The starting design is a nanobody that the prediction cannot seat with confidence anywhere on its target, a signal recognition particle protein from Eubacteriales. Every structure here is modelled, and each effect on binding is a computational judgement of that modelled interface, never a measurement.

Target: MFERLGGNIQKKKLEKALEMLRNESPQELRRKLGQMDTQEILQKIDEFDPRKLNQMGISLDEIKSKVTERDFEKLVQVLGPDGAIIAQRLKSLLK

Starting nanobody: QVQLQESGGGLVQAGGSLRLSCAVSGIDVSDAWTYWYRQAPGKQRELVAIILTRGTTAYADSAKGRFTISRDNTKNTVYLQMDNLKPEDTAVYYCNAFDDIDQYWGQGTQVTVSS

The two are predicted to dock like this:
Amino acid sequence: MFERLGGNIQKKKLEKALEMLRNESPQELRRKLGQMDTQEILQKIDEFDPRKLNQMGISLDEIKSKVTERDFEKLVQVLGPDGAIIAQRLKSLLK
Amino acid sequence: QVQLQESGGGLVQAGGSLRLSCAVSGIDVSDAWTYWYRQAPGKQRELVAIILTRGTTAYADSAKGRFTISRDNTKNTVYLQMDNLKPEDTAVYYCNAFDDIDQYWGQGTQVTVSS
């Protein structure tokens, strides 16, 4: 596979998502996220392959450098227990 | 090396209270996210409560207002205080710890709430 989407595009999407997570209230985020299907989200995370991201020019180290413990706390505040499961899975993936 | 041991389960009448304990060895609870899950017969395991390393907590809707998760770092133990218990709370309760590397599970403790 050689088709590249450009790491800069995905990096900007991550930065925008983090900015939204950090700056918006938990209530507004819940409204925007709606009723998420947690199991579907977890399945997508479990299907995540770091080698595919490297082929697309995206570095997990770069993602790790941008995501903080406070971001995981905010995710838990927004989504409650489901957010905790998602946050745990994401944190484990980034390690 | 890392071990989690739940205790405090048992039979209680509806409206009663129990405090579950999860004694942890091999890691510091202050460096882990700790969870309580439960699984009733014929049902999927569900998250009940979580406490994060910085002390932030979250609860399932079914537990809010009745259950309280807490941590005692000096005893390396996490608790689940369960008040106003209902027959629907009958389940095996499990603690789980996540230390940024691995997840660790206890063996579970049975809680049975009779009417």

Residues are numbered sequentially along each chain, not by an antibody scheme. Edits are always to the nanobody, and each mutant is built on and compared with the current lead, at first the starting design.

## Mutant 1

Q: What does Y35H+L52D+T53H+Q103Y do, across all three CDR loops, where no old residue has a known contact?

A: It comes out behind in the prediction. The nanobody remains unsettled, so no contact explains the loss.

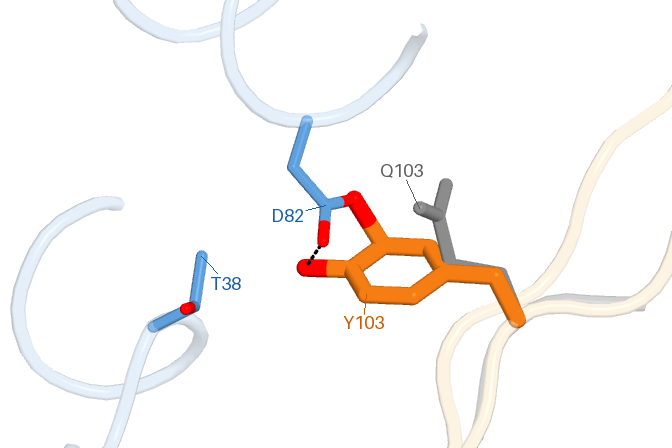
Q103Y near target T38 and D82, with the old binder overlaid on the new pose, the old side chain gray, the new one orange and target residues blue. Here and below, any dashes link polar atoms that lie close in one sampled model; some don't hold up in repeat predictions, and the text doesn't count them.

## Mutant 2

Q: With no contacts yet established, how does I50R+A58R+Y59V+F98A fare, adding positive charge to CDR2 and trimming aromatics in CDR2 and CDR3?

A: A predicted loss. The placement stays uncertain, and no single edit can be blamed.

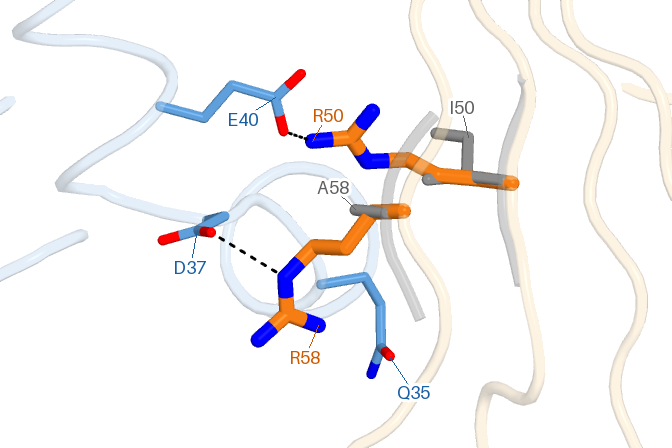
A58R and I50R, overlaid in the new pose, with target Q35, D37 and E40.

## Mutant 3

Q: What about D31K+L52A+T53R+Q103Y, which makes CDR1 and CDR2 more positive, again at positions without known partners?

A: This mutant comes out behind in the prediction, with no reliable pose to show why.

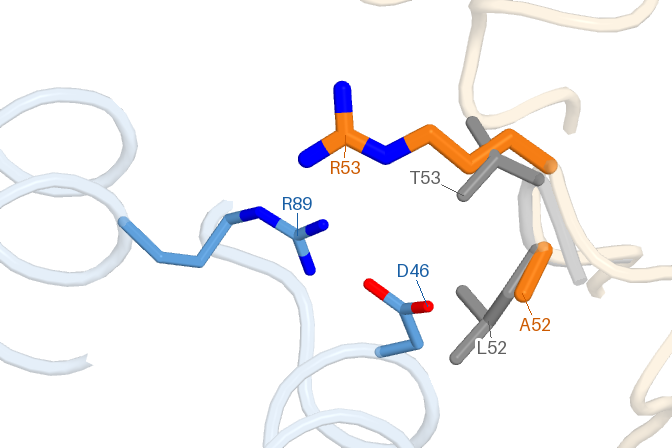
L52A and T53R, overlaid in the new pose, with target D46 and R89.

## Mutant 4

Q: How does L52I+A58K+Y59V+F98W do, reshaping CDR2 and enlarging a CDR3 ring in the unplaced nanobody?

A: The result is a predicted loss, and the binding site is still undefined.

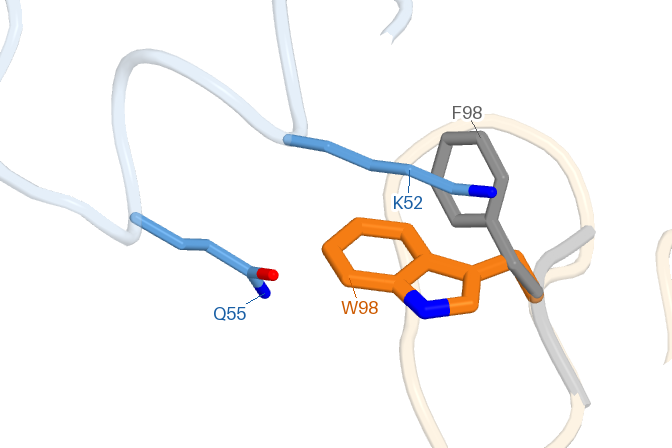
F98W, overlaid in the new pose, with target K52 and Q55.

## Mutant 5

Q: A58 in CDR2 has no established partner. What follows from A58G?

A: It falls behind in the prediction. Glycine loosens a backbone, but without a dependable pose that explanation is a guess.

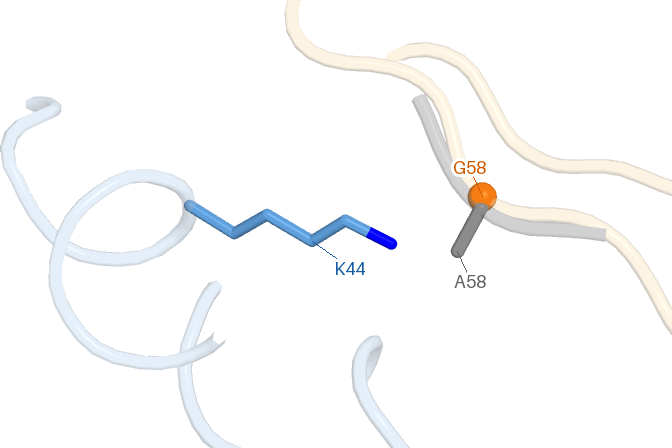
A58G, overlaid in the new pose, with target K44.

## Mutant 6

Q: What does W33S+Y35F+T56I+D100I do, removing a large CDR1 ring and making the other sites greasier, all without known contacts?

A: It brings a predicted loss. The nanobody finds no settled position, so the cause is unclear.

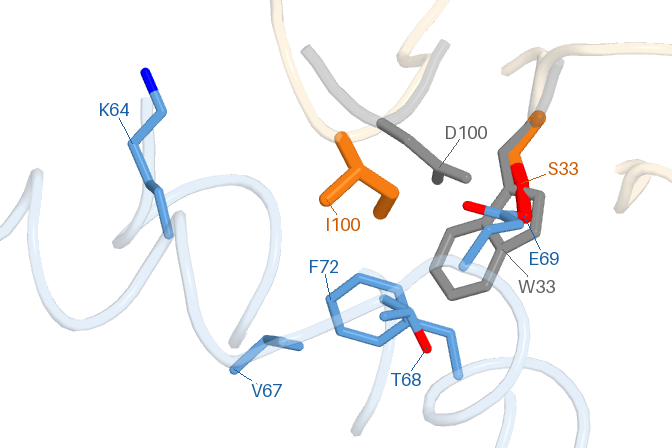
W33S and D100I, overlaid in the new pose, with target K64, E69 and F72.

## Mutant 7

Q: R54 in CDR2 has no assigned contact. What happens with R54L?

A: A predicted gain, and R54L is carried forward. The nanobody now settles on a helical surface, where L54 rests against target E69, R70 and E73 and hydrogen-bonds to E73 through its backbone. Leucine probably covers the hydrocarbon stems of these side chains without bringing a positive charge near R70.

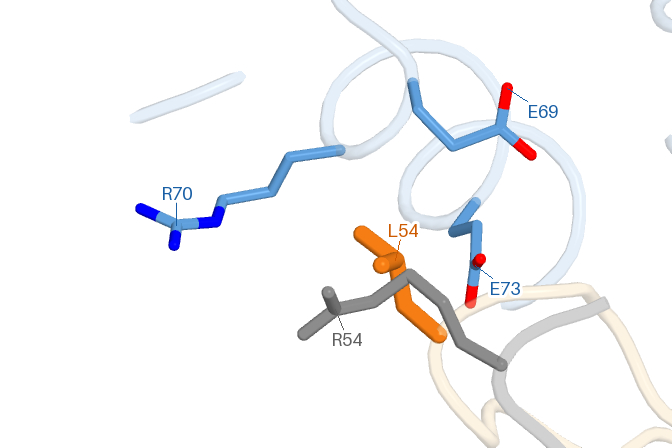
R54L with target E69, R70 and E73.

## Mutant 8

Q: F98 in CDR3 lies against target Q88. What does F98W do?

A: It comes out behind in the prediction, and the pose becomes uncertain again. The larger ring may be hard to accommodate in this arrangement.

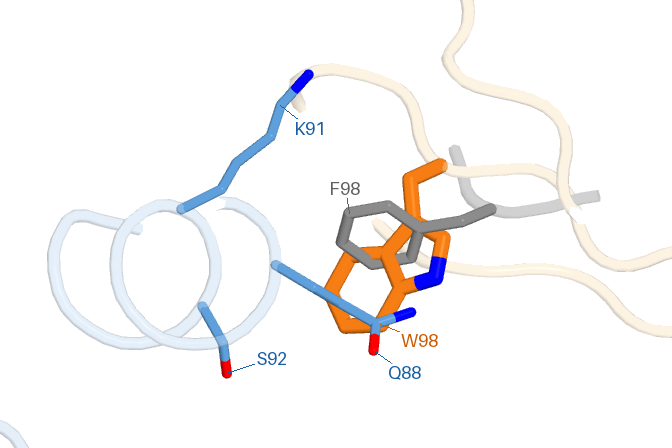
F98W with target Q88, K91 and S92.

## Mutant 9

Q: L52 in CDR2 touches target E73 and V76. How does L52A fare?

A: The predicted gain is large, and L52A joins the current lead. A52 keeps only E73, but nanobody W33 gives up target Q88 and gains V76 and A84, while nanobody I50 reaches P81. The smaller side chain seems to let its neighbours settle onto nonpolar surface. Mutant 3 also carried this edit, so its value apparently depends on the surrounding residues.

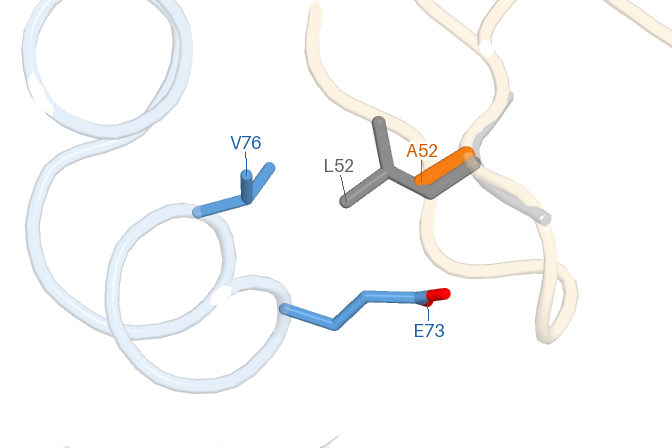
L52A with target E73 and V76.

## Mutant 10

Q: F98 now touches target Q88 and K91. What does F98W do in this setting?

A: The prediction is about level, and F98 stays. W98 keeps the same partners, while nanobody W33 loses K91. The extra bulk appears tolerable here but buys nothing.

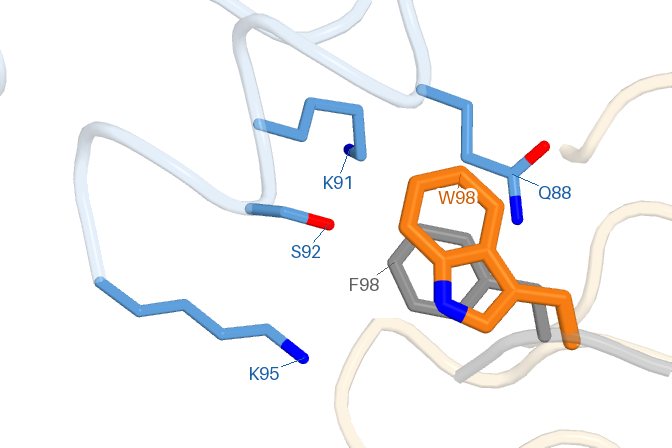
F98W with target Q88, K91, S92 and K95.

## Mutant 11

Q: Q103 in CDR3 only grazes target Q88. What comes of Q103H?

A: There is no real predicted change, so the edit is dropped. H103 hydrogen-bonds to Q88, but such a bond may merely replace one with water.

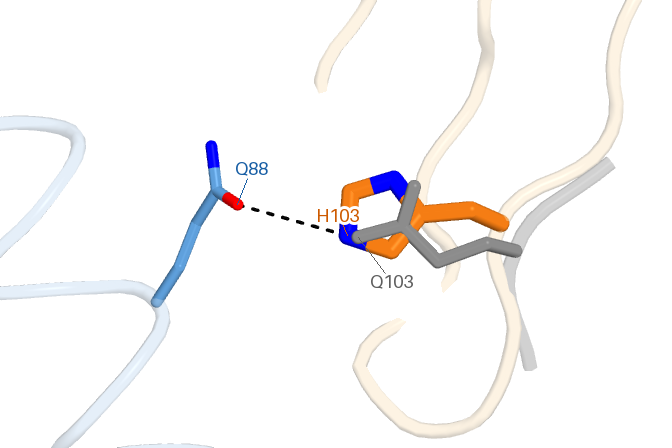
Q103H with target Q88.

## Mutant 12

Q: D102 in CDR3 has no lasting target contact. What does reversing its charge with D102R do?

A: The prediction is essentially unchanged, and D102 stays. R102 finds no steady partner either, which probably explains the tie.

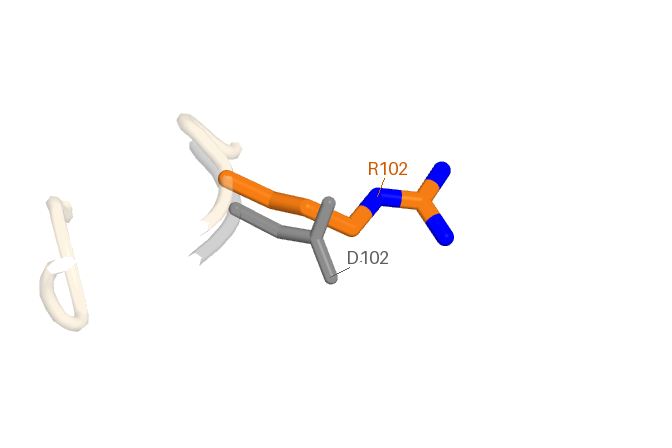
D102R, with no target residue close enough to draw.

## Mutant 13

Q: In CDR2, I50 touches target P81 and A84, and L54 covers E69, R70 and E73. In CDR3, F98 meets target Q88 and K91, while D100 salt-bridges K91 near the like-charged E69. How does I50M+L54A+F98M+D100V fare?

A: It comes out behind in the prediction. M50 trades P81 for V76, M98 keeps its partners, A54 retains only the backbone bond, and V100 just brushes target K95. Nanobody Y35 gains A84 and Q88, but T53 and W33 lose contacts. Losing the leucine's packing and the salt bridge may both matter, though neither is isolated.

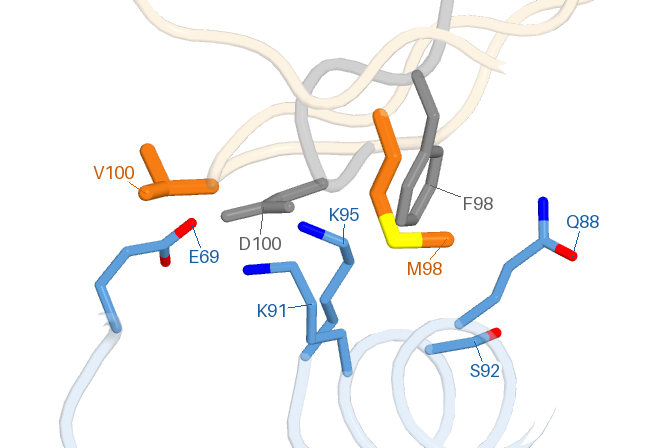
F98M and D100V with target E69, Q88, K91 and K95.

## Mutant 14

Q: In CDR2, A52 touches target E73, T53 hydrogen-bonds to E69 and E73, T57 skims V76, and A58 lies against G80 and P81. What does A52D+T53K+T57M+A58S do?

A: The predicted loss is large, and the nanobody no longer holds a clear position. Aspartate beside E73 could be repelled, and lysine may be too long for threonine's place, but the edits cannot be separated.

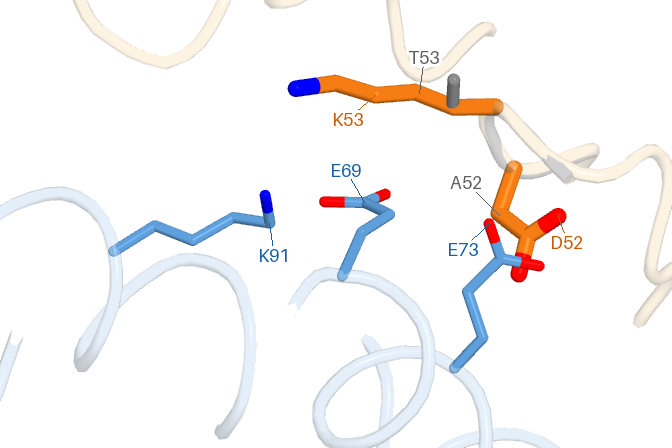
T53K and A52D, laid onto the earlier pose, with target E69, E73 and K91.

## Mutant 15

Q: T53 bonds to target E69 and, through its backbone, E73, while Y59 grazes P81. F98 meets target Q88 and K91, and I101 in CDR3 makes a backbone bond to K95. What about T53S+Y59I+F98I+I101Y?

A: It comes out ahead in the prediction, and all four edits are kept. Y101 lies against target K64, F72, K91, L94 and K95, and S53 adds a side-chain bond to E73. I59 and I98 keep the old partners. Nanobody Y35 gains A84 and Q88, and D100 no longer crowds E69, although W33 loses A84 and I50 loses P81. A tyrosine ring suits nonpolar residues and lysine stems, so it plausibly helps, but the credit belongs to the set.

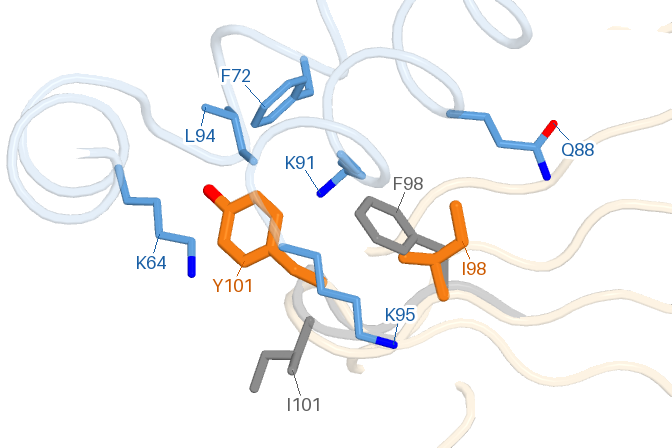
I101Y and F98I, overlaid in the new pose, with target K64, F72, Q88, K91, L94 and K95.

## Mutant 16

Q: Y35 in CDR1 rests against target A84 and Q88 and hydrogen-bonds to the A84 backbone. What does Y35E do?

A: It falls far behind in the prediction. E35 bonds to Q88 but loses A84. Nanobody Y37 and T56 lose their bonds to target Q88 and Q77, and L47 leaves I85, while W33 and T56 gain some packing. Glutamate probably fails both to fill the ring's space and to donate a bond to the backbone.

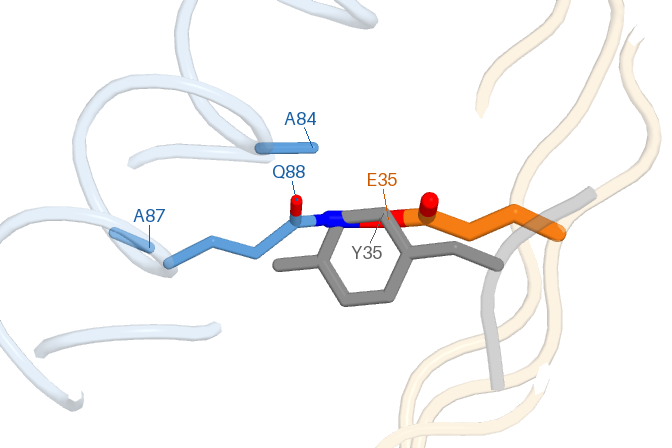
Y35E with target A84, A87 and Q88.

## The best design

Mutant 15, carrying L52A+T53S+R54L+Y59I+F98I+I101Y, is the best overall. It comes out far ahead of the start in the prediction, with a moderately confident interface.

Sequence: QVQLQESGGGLVQAGGSLRLSCAVSGIDVSDAWTYWYRQAPGKQRELVAIIASLGTTAIADSAKGRFTISRDNTKNTVYLQMDNLKPEDTAVYYCNAIDDYDQYWGQGTQVTVSS

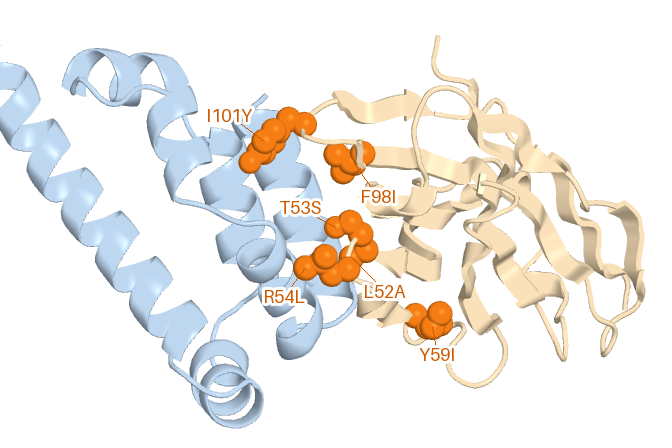
The whole complex, with the target pale blue, the nanobody pale orange and side chains changed from the start as orange spheres.

## What this target wants

The predictions favor a binder spanning the largely helical surface from target K64 to K95. Around target E69, R70 and E73, they favor a compact, uncharged CDR2: alanine at 52, a small hydroxyl at 53 and leucine at 54, with T56 bonding to target E73 and Q77. The edits at 52 and 54 have the clearest individual support.

In the middle, aromatics carry the modelled interface. Nanobody W33 covers target F72, V76, A87 and K91, while Y35 supplies a ring and a hydrogen-bond donor at target A84. Nanobody L47, I50 and A58 cover the nonpolar stretch from target G80 to I85, and Y37 and N96 bond to Q88. In CDR3, the favored design has a medium hydrophobe at 98, tyrosine at 101 against target F72 and L94, and D102 paired with target K95.

The predictions argue against glutamate at 35, leucine at 52, arginine at 54 and, less certainly, charges at 52 or 53. Tryptophan at 98, arginine at 102 and histidine at 103 offer no predicted benefit.